# Substitutions in a minibinder against a bacterial DUF3791 protein

The surface this binder covered was mostly helical, a patch where leucine, isoleucine, alanine and tyrosine lay among polar and charged side chains. It belonged to the target, a DUF3791 domain-containing protein from bacteria, and the sequence shown may be just one domain of that protein.

Target sequence: MTANPILLQKKYARVIECFASNMSISLDDALAFFYHSEVYRLISEGVSDMHCMSDEYLAEELKVEYNTNKLNE

The starting design was a helical minibinder of 81 residues.

Starting sequence: SLELANMARFAREQPDAFLSLVESGELLDFLEEFEDDPEVRDVVAELVSILMDGSLSYEEMAREVARVLAEDARRRYGPFN

In silico complex, binder last:
Amino acid sequence: MTANPILLQKKYARVIECFASNMSISLDDALAFFYHSEVYRLISEGVSDMHCMSDEYLAEELKVEYNTNKLNE
Amino acid sequence: SLELANMARFAREQPDAFLSLVESGELLDFLEEFEDDPEVRDVVAELVSILMDGSLSYEEMAREVARVLAEDARRRYGPFN
Repeated sequence: MTANPILLQKKYARVIECFASNMSISLDDALAFFYHSEVYRLISEGVSDMHCMSDEYLAEELKVEYNTNKLNE
Repeated sequence: SLELANMARFAREQPDAFLSLVESGELLDFLEEFEDDPEVRDVVAELVSILMDGSLSYEEMAREVARVLAEDARRRYGPFN
């Protein structure tokens, strides 16, 4: 169960910042990608306690998803 | 840093969940953490004023707060939406 929704939003901000830095993309692009990502969907649905994973782990998962989407272009 | 911009995007992407944060008072608690941050204290004061306006419904509050957050993010981070 997700604990506090505000703490979760603070976690998302940290994950998005890490992701944007890792990929050298704009904040707006990182925000848009995150909120339409499979990673976000799984966290929001409570799948496998993904909200308990580290910020760095989740940012790496976003990177994998981002790069996978580019390969399918 | 990114917390207000993330909240602006969250309000756009998940309006019903955002309304719940307004209704519960949790959004107000979040914003009060930034009242002393010189980068954002002016916009935060505006947001808190909206949330404390007894004449607004929660839906009106959420709509106005989301609008102000989005305008601030646009001004702060450039012309993108």

All structures and binding outcomes here came from computation, and none was measured. Each step made one or more substitutions in the best design so far, and they were carried forward only if the prediction improved.

## Step 1: N6F

Binder N6, in helix 1, hydrogen-bonded to target Q9 and Y35 and lay against A13 and Y35. Replacing it with phenylalanine left predicted binding about the same, so N6 stayed.

The ring reached target Q9, Y12, A13, I16, L31, F34 and Y35, but the binder shifted. Its L2 and E3 gained contacts while its R9 and F10 lost some. The added packing may have only repaid the lost hydrogen bonds and contacts.

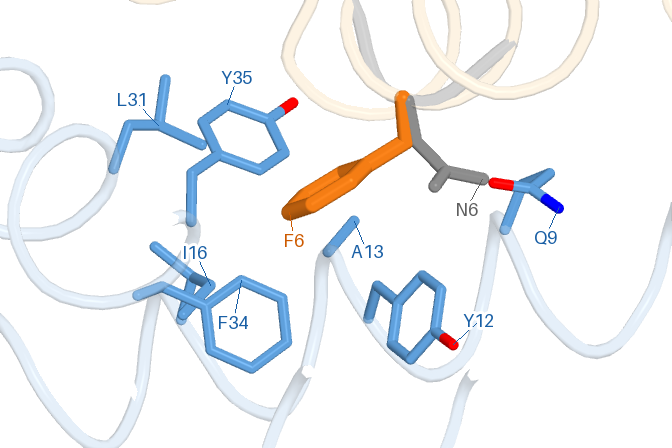
N6F with target Q9, Y12, A13, I16 and Y35, showing the old side chain in gray, the new one in orange and target residues in blue. Only one of the repeated predictions is pictured each time, with dashes for its possible hydrogen bonds; only those that persist from model to model count as bonds in the text.

## Step 2: M7T

Threonine replaced binder M7, a helix 1 residue that rested against target Q9. Predicted affinity fell sharply.

The model could no longer place the binder with confidence. Threonine is shorter than methionine and branches next to the backbone, so it may have both fallen short of the target and suited the helix less well.

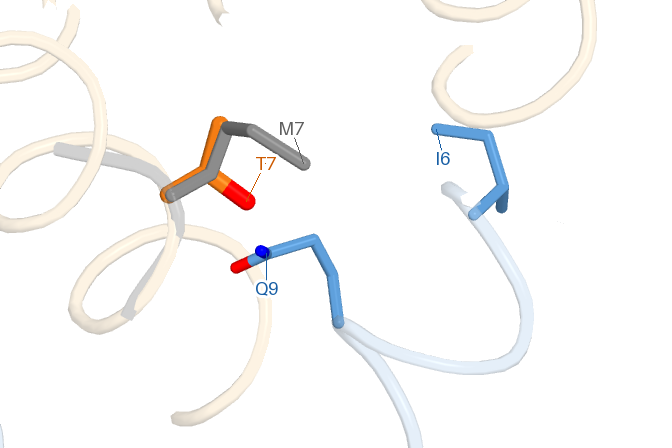
M7T laid onto the earlier design's pose, beside target I6 and Q9.

## Step 3: R9T

Binder R9, also in helix 1, formed a salt bridge with target D28 and lay along L31, A32 and Y35. With threonine there, the design was a far poorer predicted binder.

No reliable complex emerged. Arginine offers a long, flexible stem as well as a charge, and a short, branched side chain probably could not cover the same stretch of target.

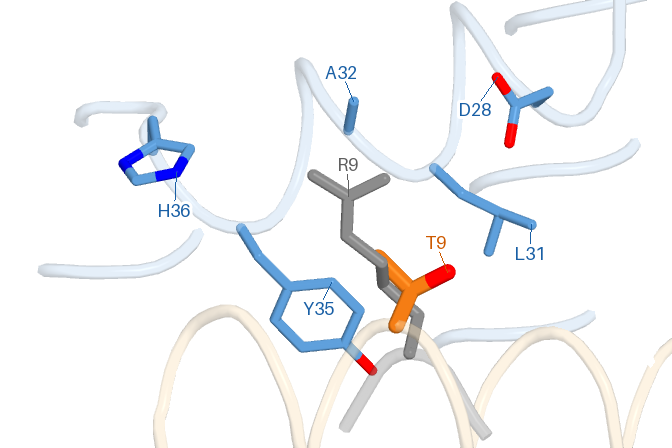
R9T with target D28, L31, A32, Y35 and H36.

## Step 4: F10Q

One position further along helix 1, binder F10 pressed against target Q9 and Y35. The calculation strongly disfavored its substitution by glutamine.

The binder's position became uncertain. A plausible reading is that this site needed a broad nonpolar face, which a flexible amide could not supply.

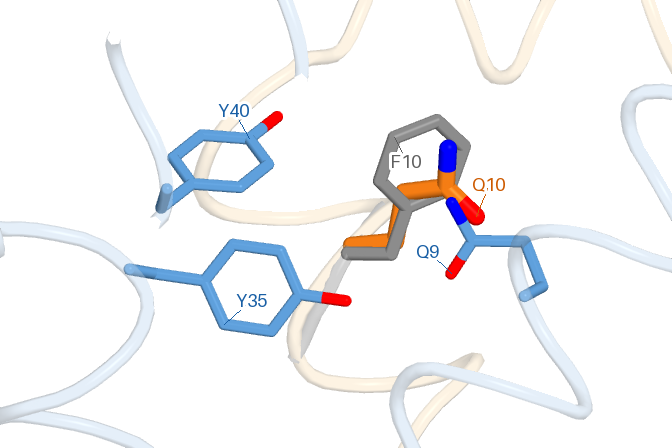
F10Q laid onto the earlier design's pose, near target Q9, Y35 and Y40.

## Step 5: R9F

Binder R9, still paired with target D28 and touching L31, A32 and Y35, was changed to phenylalanine. Predicted binding was much weaker.

There was no dependable bound structure to inspect. Hydrophobic bulk was evidently not enough beside this partly nonpolar surface. Together with R9T, the result suggested that flexible length or a polar tip mattered, though it did not single out the charge.

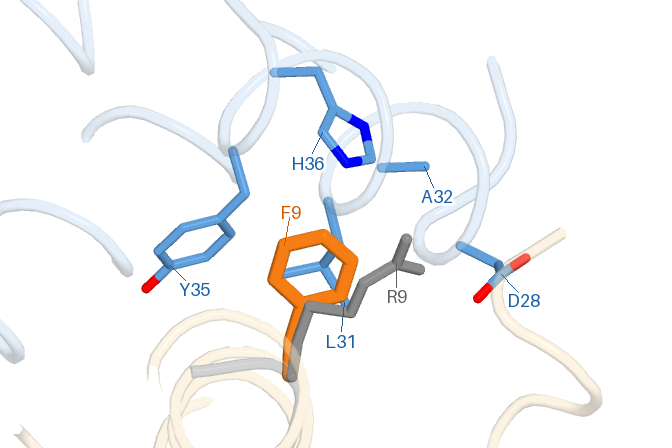
R9F laid onto the earlier design's pose, with target D28, L31, A32 and Y35.

## Step 6: F80L

Binder F80 sat in the loop at the end of the chain and had no consistent contact with the target. When leucine took its place, predicted affinity rose, and F80L was carried forward.

L80 made no lasting contact either, so the interface contacts did not explain the gain.

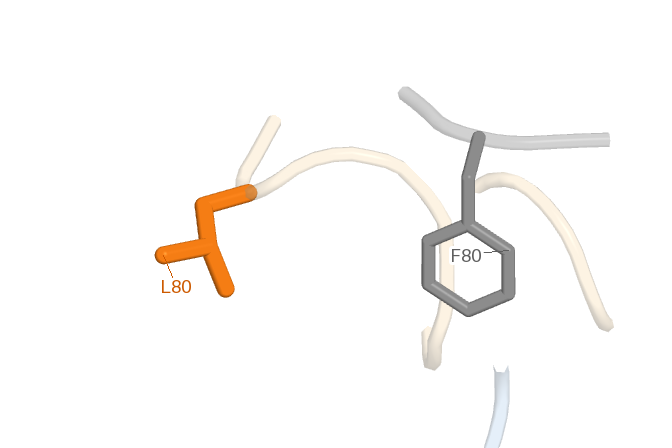
F80L with the old binder laid onto the new pose and no target residue close enough to draw.

## Step 7: F10D+L21F

This step put aspartate at binder F10, which touched target Q9 and Y35, and phenylalanine at binder L21, which reached from helix 2 to target P5 and I6. By the model, the result was far less likely to bind.

The complex could not be modelled confidently. Aspartate may have placed a charge where a ring was needed, in keeping with F10Q, while phenylalanine may have crowded the leucine's site. Their effects could not be separated.

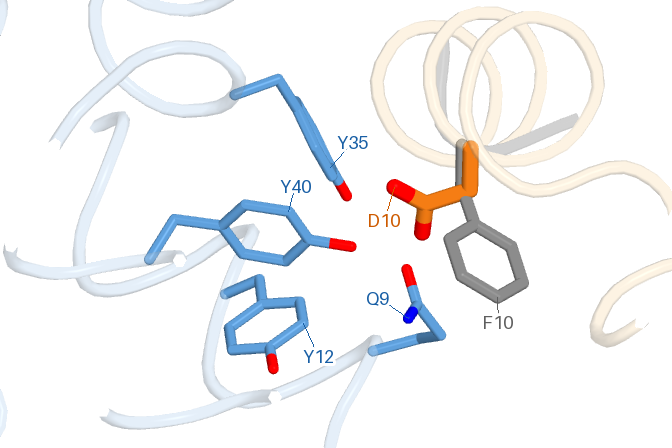
F10D laid onto the earlier design's pose, near target Q9, Y12, Y35 and Y40.

## Step 8: F30I

In helix 3, binder F30 lay against target I6 and K10. Swapping it for isoleucine made predicted binding far weaker.

The model found no convincing placement. Both residues are hydrophobic, so shape was the likelier issue: a flat ring can span an isoleucine and the carbon stem of a lysine, where a compact, branched side chain might leave a gap.

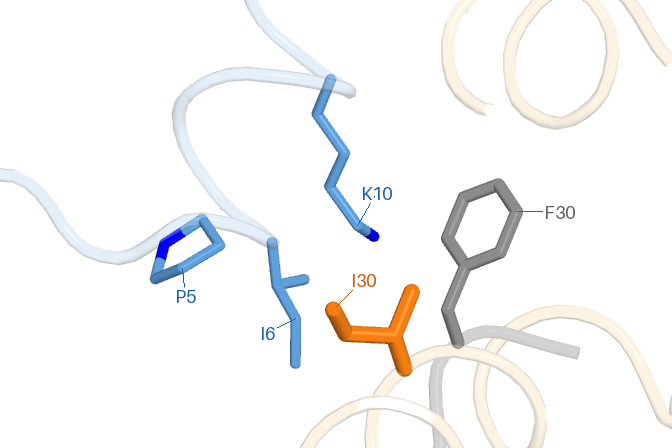
F30I beside target P5, I6 and K10.

## Step 9: N6P

Proline replaced binder N6, which hydrogen-bonded to target Q9 and Y35 and also leaned on Y35. The calculation favored the change, and N6P joined F80L in the best design so far.

P6 nestled against target Q9, Y12 and A13. Binder L2 gained contact with target I16 and L31, and binder F10 traded target Y35 for P5. Binder R9 lost target A32, and binder E13 lost Y35. Proline often disrupts helices but is easier to accommodate near their start, and its compact ring may have let helix 1 settle more snugly.

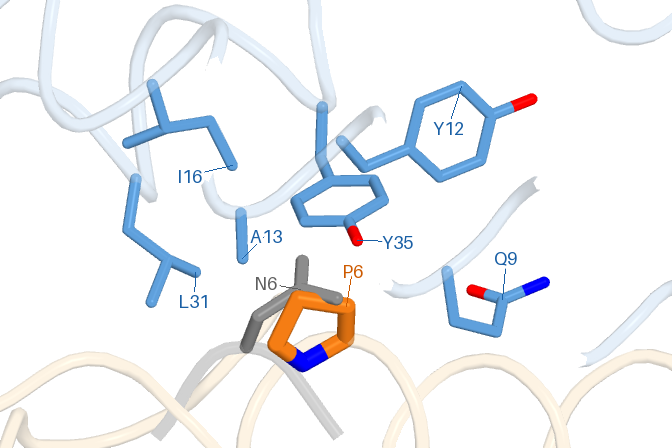
N6P with target Q9, Y12, A13, I16, L31 and Y35.

## Step 10: P6Y

Binder P6, now against target Q9, Y12 and A13, was exchanged for tyrosine. Predicted affinity dropped steeply, and proline stayed.

No trustworthy arrangement was found. Size alone seemed an incomplete explanation, since phenylalanine had roughly matched asparagine here. Tyrosine may have undone the close fit around proline, and its hydroxyl may have been hard to bury.

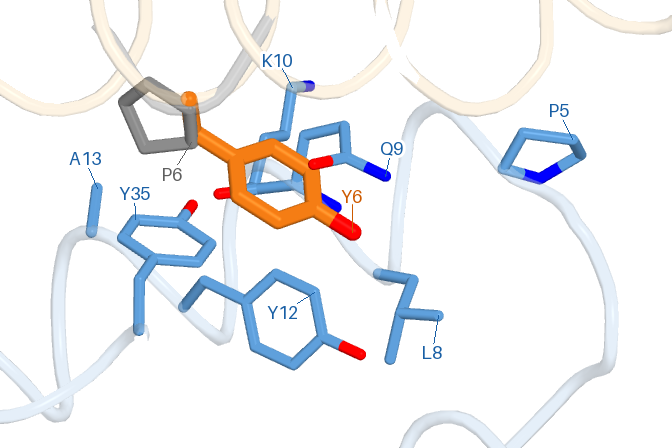
P6Y laid onto the earlier design's pose, among target Q9, Y12, A13 and Y35.

## Step 11: R9Q+L80F

By now binder R9 touched only target Y35, and binder L80 had no regular partner on the target. The first became glutamine and the second returned to phenylalanine. This design was a better predicted binder, and both substitutions were kept.

The binder's new Q9 held the contact with target Y35, while F80 now lay against target L31, A32 and Y35. Glutamine may have sufficed because it is flexible and polar, and no salt bridge remained to lose. The altered helix 1 may also have opened a place for the ring, which had lacked one at the start. Neither substitution could be credited alone.

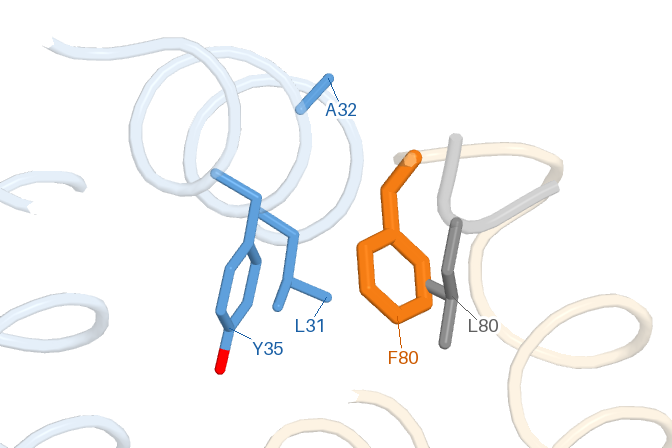
L80F with target L31, A32 and Y35.

## Step 12: R67A

Binder R67, in helix 5, made no persistent contact with the target. Trimming it to alanine left predicted affinity essentially unchanged, and arginine was retained.

A67 did not engage the target either, consistent with a position that contributed little to the interface.

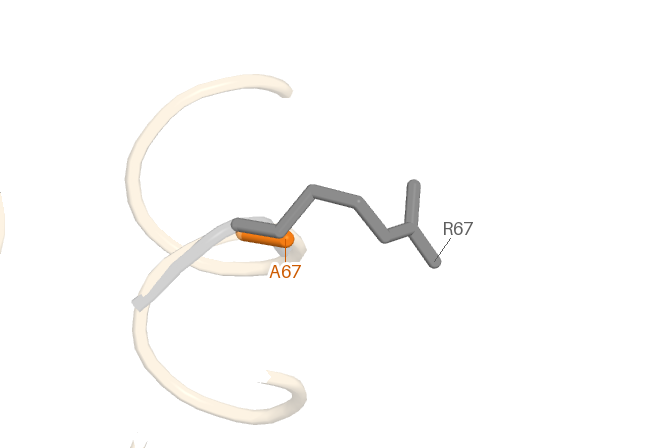
R67A, with no target residue near enough to draw.

## Step 13: E26I+E33S

Two glutamates in binder helix 3 changed together. E26, which only grazed target N4 and I6, became isoleucine, and E33, which formed a salt bridge with target K10, became serine. The model judged the variant much less likely to bind.

Its bound position was unresolved. Losing the charge pair with the target's lysine was a plausible cause, but the isoleucine could also have been responsible.

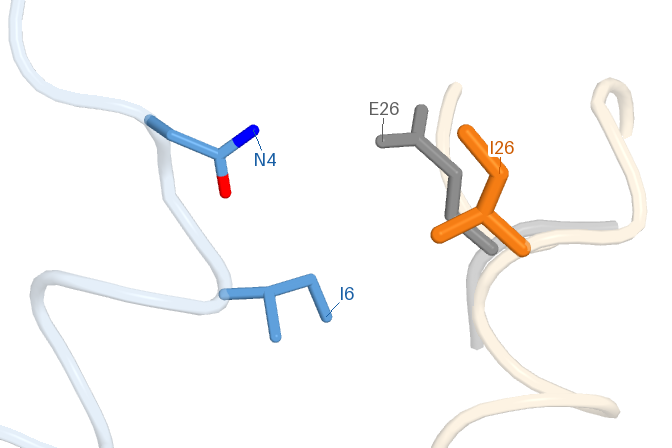
E26I laid onto the earlier design's pose, beside target N4 and I6.

## Step 14: L21P

Proline was placed at binder L21, the helix 2 residue that covered target P5 and I6. Predicted binding weakened greatly.

The calculation gave no well-defined complex. Proline lacks both leucine's reach and the backbone NH that a helix uses for hydrogen bonding, so it may have removed the packing and distorted helix 2 at once.

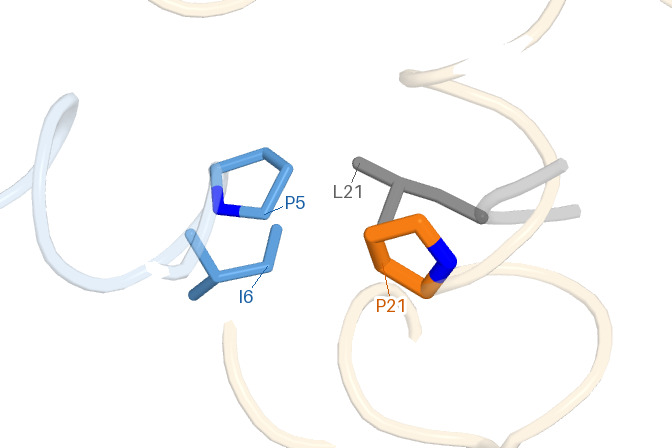
L21P with target P5 and I6.

## Step 15: Y77N

From helix 5, binder Y77 lay across target L27, D28 and L31. Asparagine in its place made a much poorer predicted binder.

The new contacts could not be read with confidence. A small amide probably could not cover the target's leucines as the aromatic ring had.

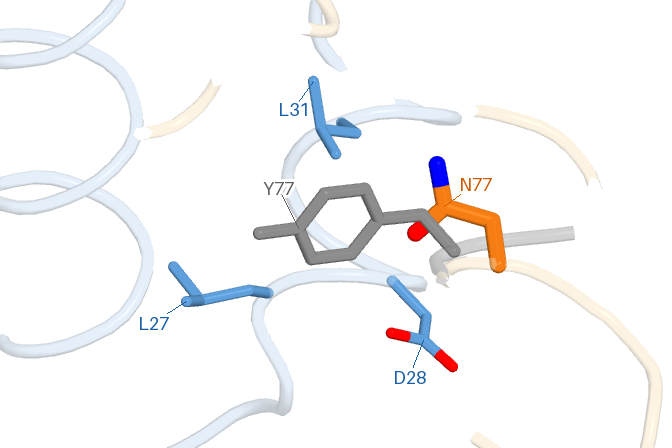
Y77N laid onto the earlier design's pose, with target L27, D28 and L31.

## Step 16: E23K

Binder E23, in helix 2, had no stable contact with the target, and lysine reversed its charge. The substitution was heavily disfavored by the calculation.

K23 had no stable contact either, leaving the loss unexplained by the interface. An effect on the binder's own fold or charge balance was possible, but speculative.

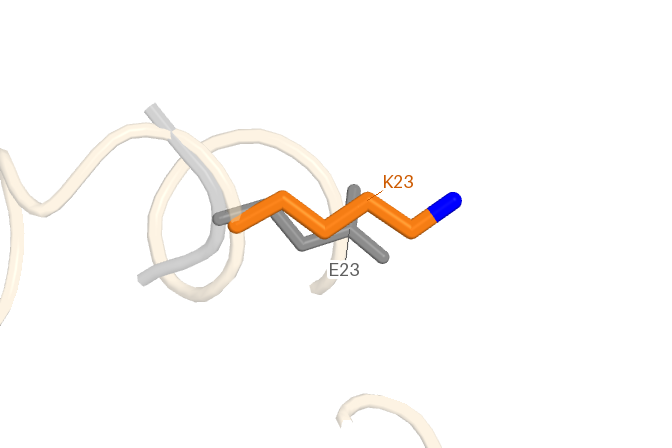
E23K, with no target residue within drawing distance.

## Step 17: L2V

At the start of helix 1, binder L2 sat among target A13, I16, E17 and L31. With valine there, predicted affinity fell a long way.

The model no longer settled on a clear binding position. Valine is only one carbon smaller, but it branches closer to the backbone and probably could not reach as far into this largely nonpolar patch.

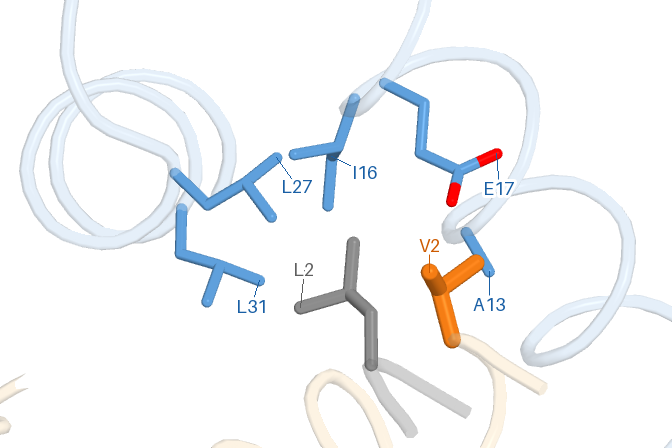
L2V with target A13, I16, E17, L27 and L31.

## The final design: N6P+R9Q

The best design overall came from step 11, and its predicted binding was far stronger than that of the start. Position 80 had gone to leucine and back, so only N6P+R9Q distinguished it from the starting sequence. Its interface was modelled with confidence.

Final sequence: SLELAPMAQFAREQPDAFLSLVESGELLDFLEEFEDDPEVRDVVAELVSILMDGSLSYEEMAREVARVLAEDARRRYGPFN

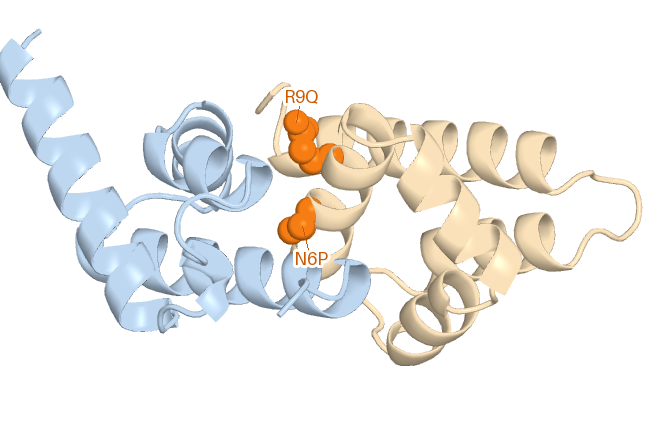
The whole final complex, with the target in pale blue, the binder in pale orange and the side chains that differ from the start as orange spheres.

## What this target wanted from a binder

The predictions favored an interface built around binder helix 1. Position 2 was best served by leucine's reach toward target A13, I16 and L31, position 6 by a compact proline against target Q9, Y12 and A13, and position 7 by a long methionine beside target Q9. At position 9 they favored a flexible polar side chain next to target Y35, with glutamine tested only alongside binder P6 and F80. At position 10 they favored a nonpolar ring over target P5 and Q9.

Around that helix, the favored design covered two hydrophobic patches. Binder L21 and F30 met the region of target P5, I6 and K10, with binder E33 pairing with the lysine, although that salt bridge was never tested alone. The rings of binder Y77 and F80 covered target L27, L31, A32 and Y35, though the preference at position 80 appeared to depend on the rest of the design.

By these predictions, the substitutions to avoid were short, branched residues at binder positions 2, 7, 9 and 30, small polar residues in place of the rings at 10 and 77, tyrosine at 6, phenylalanine at 9, proline at 21 and lysine at 23. Hydrophobicity alone was not enough, and the model appeared to favor side chains whose length and shape matched each patch.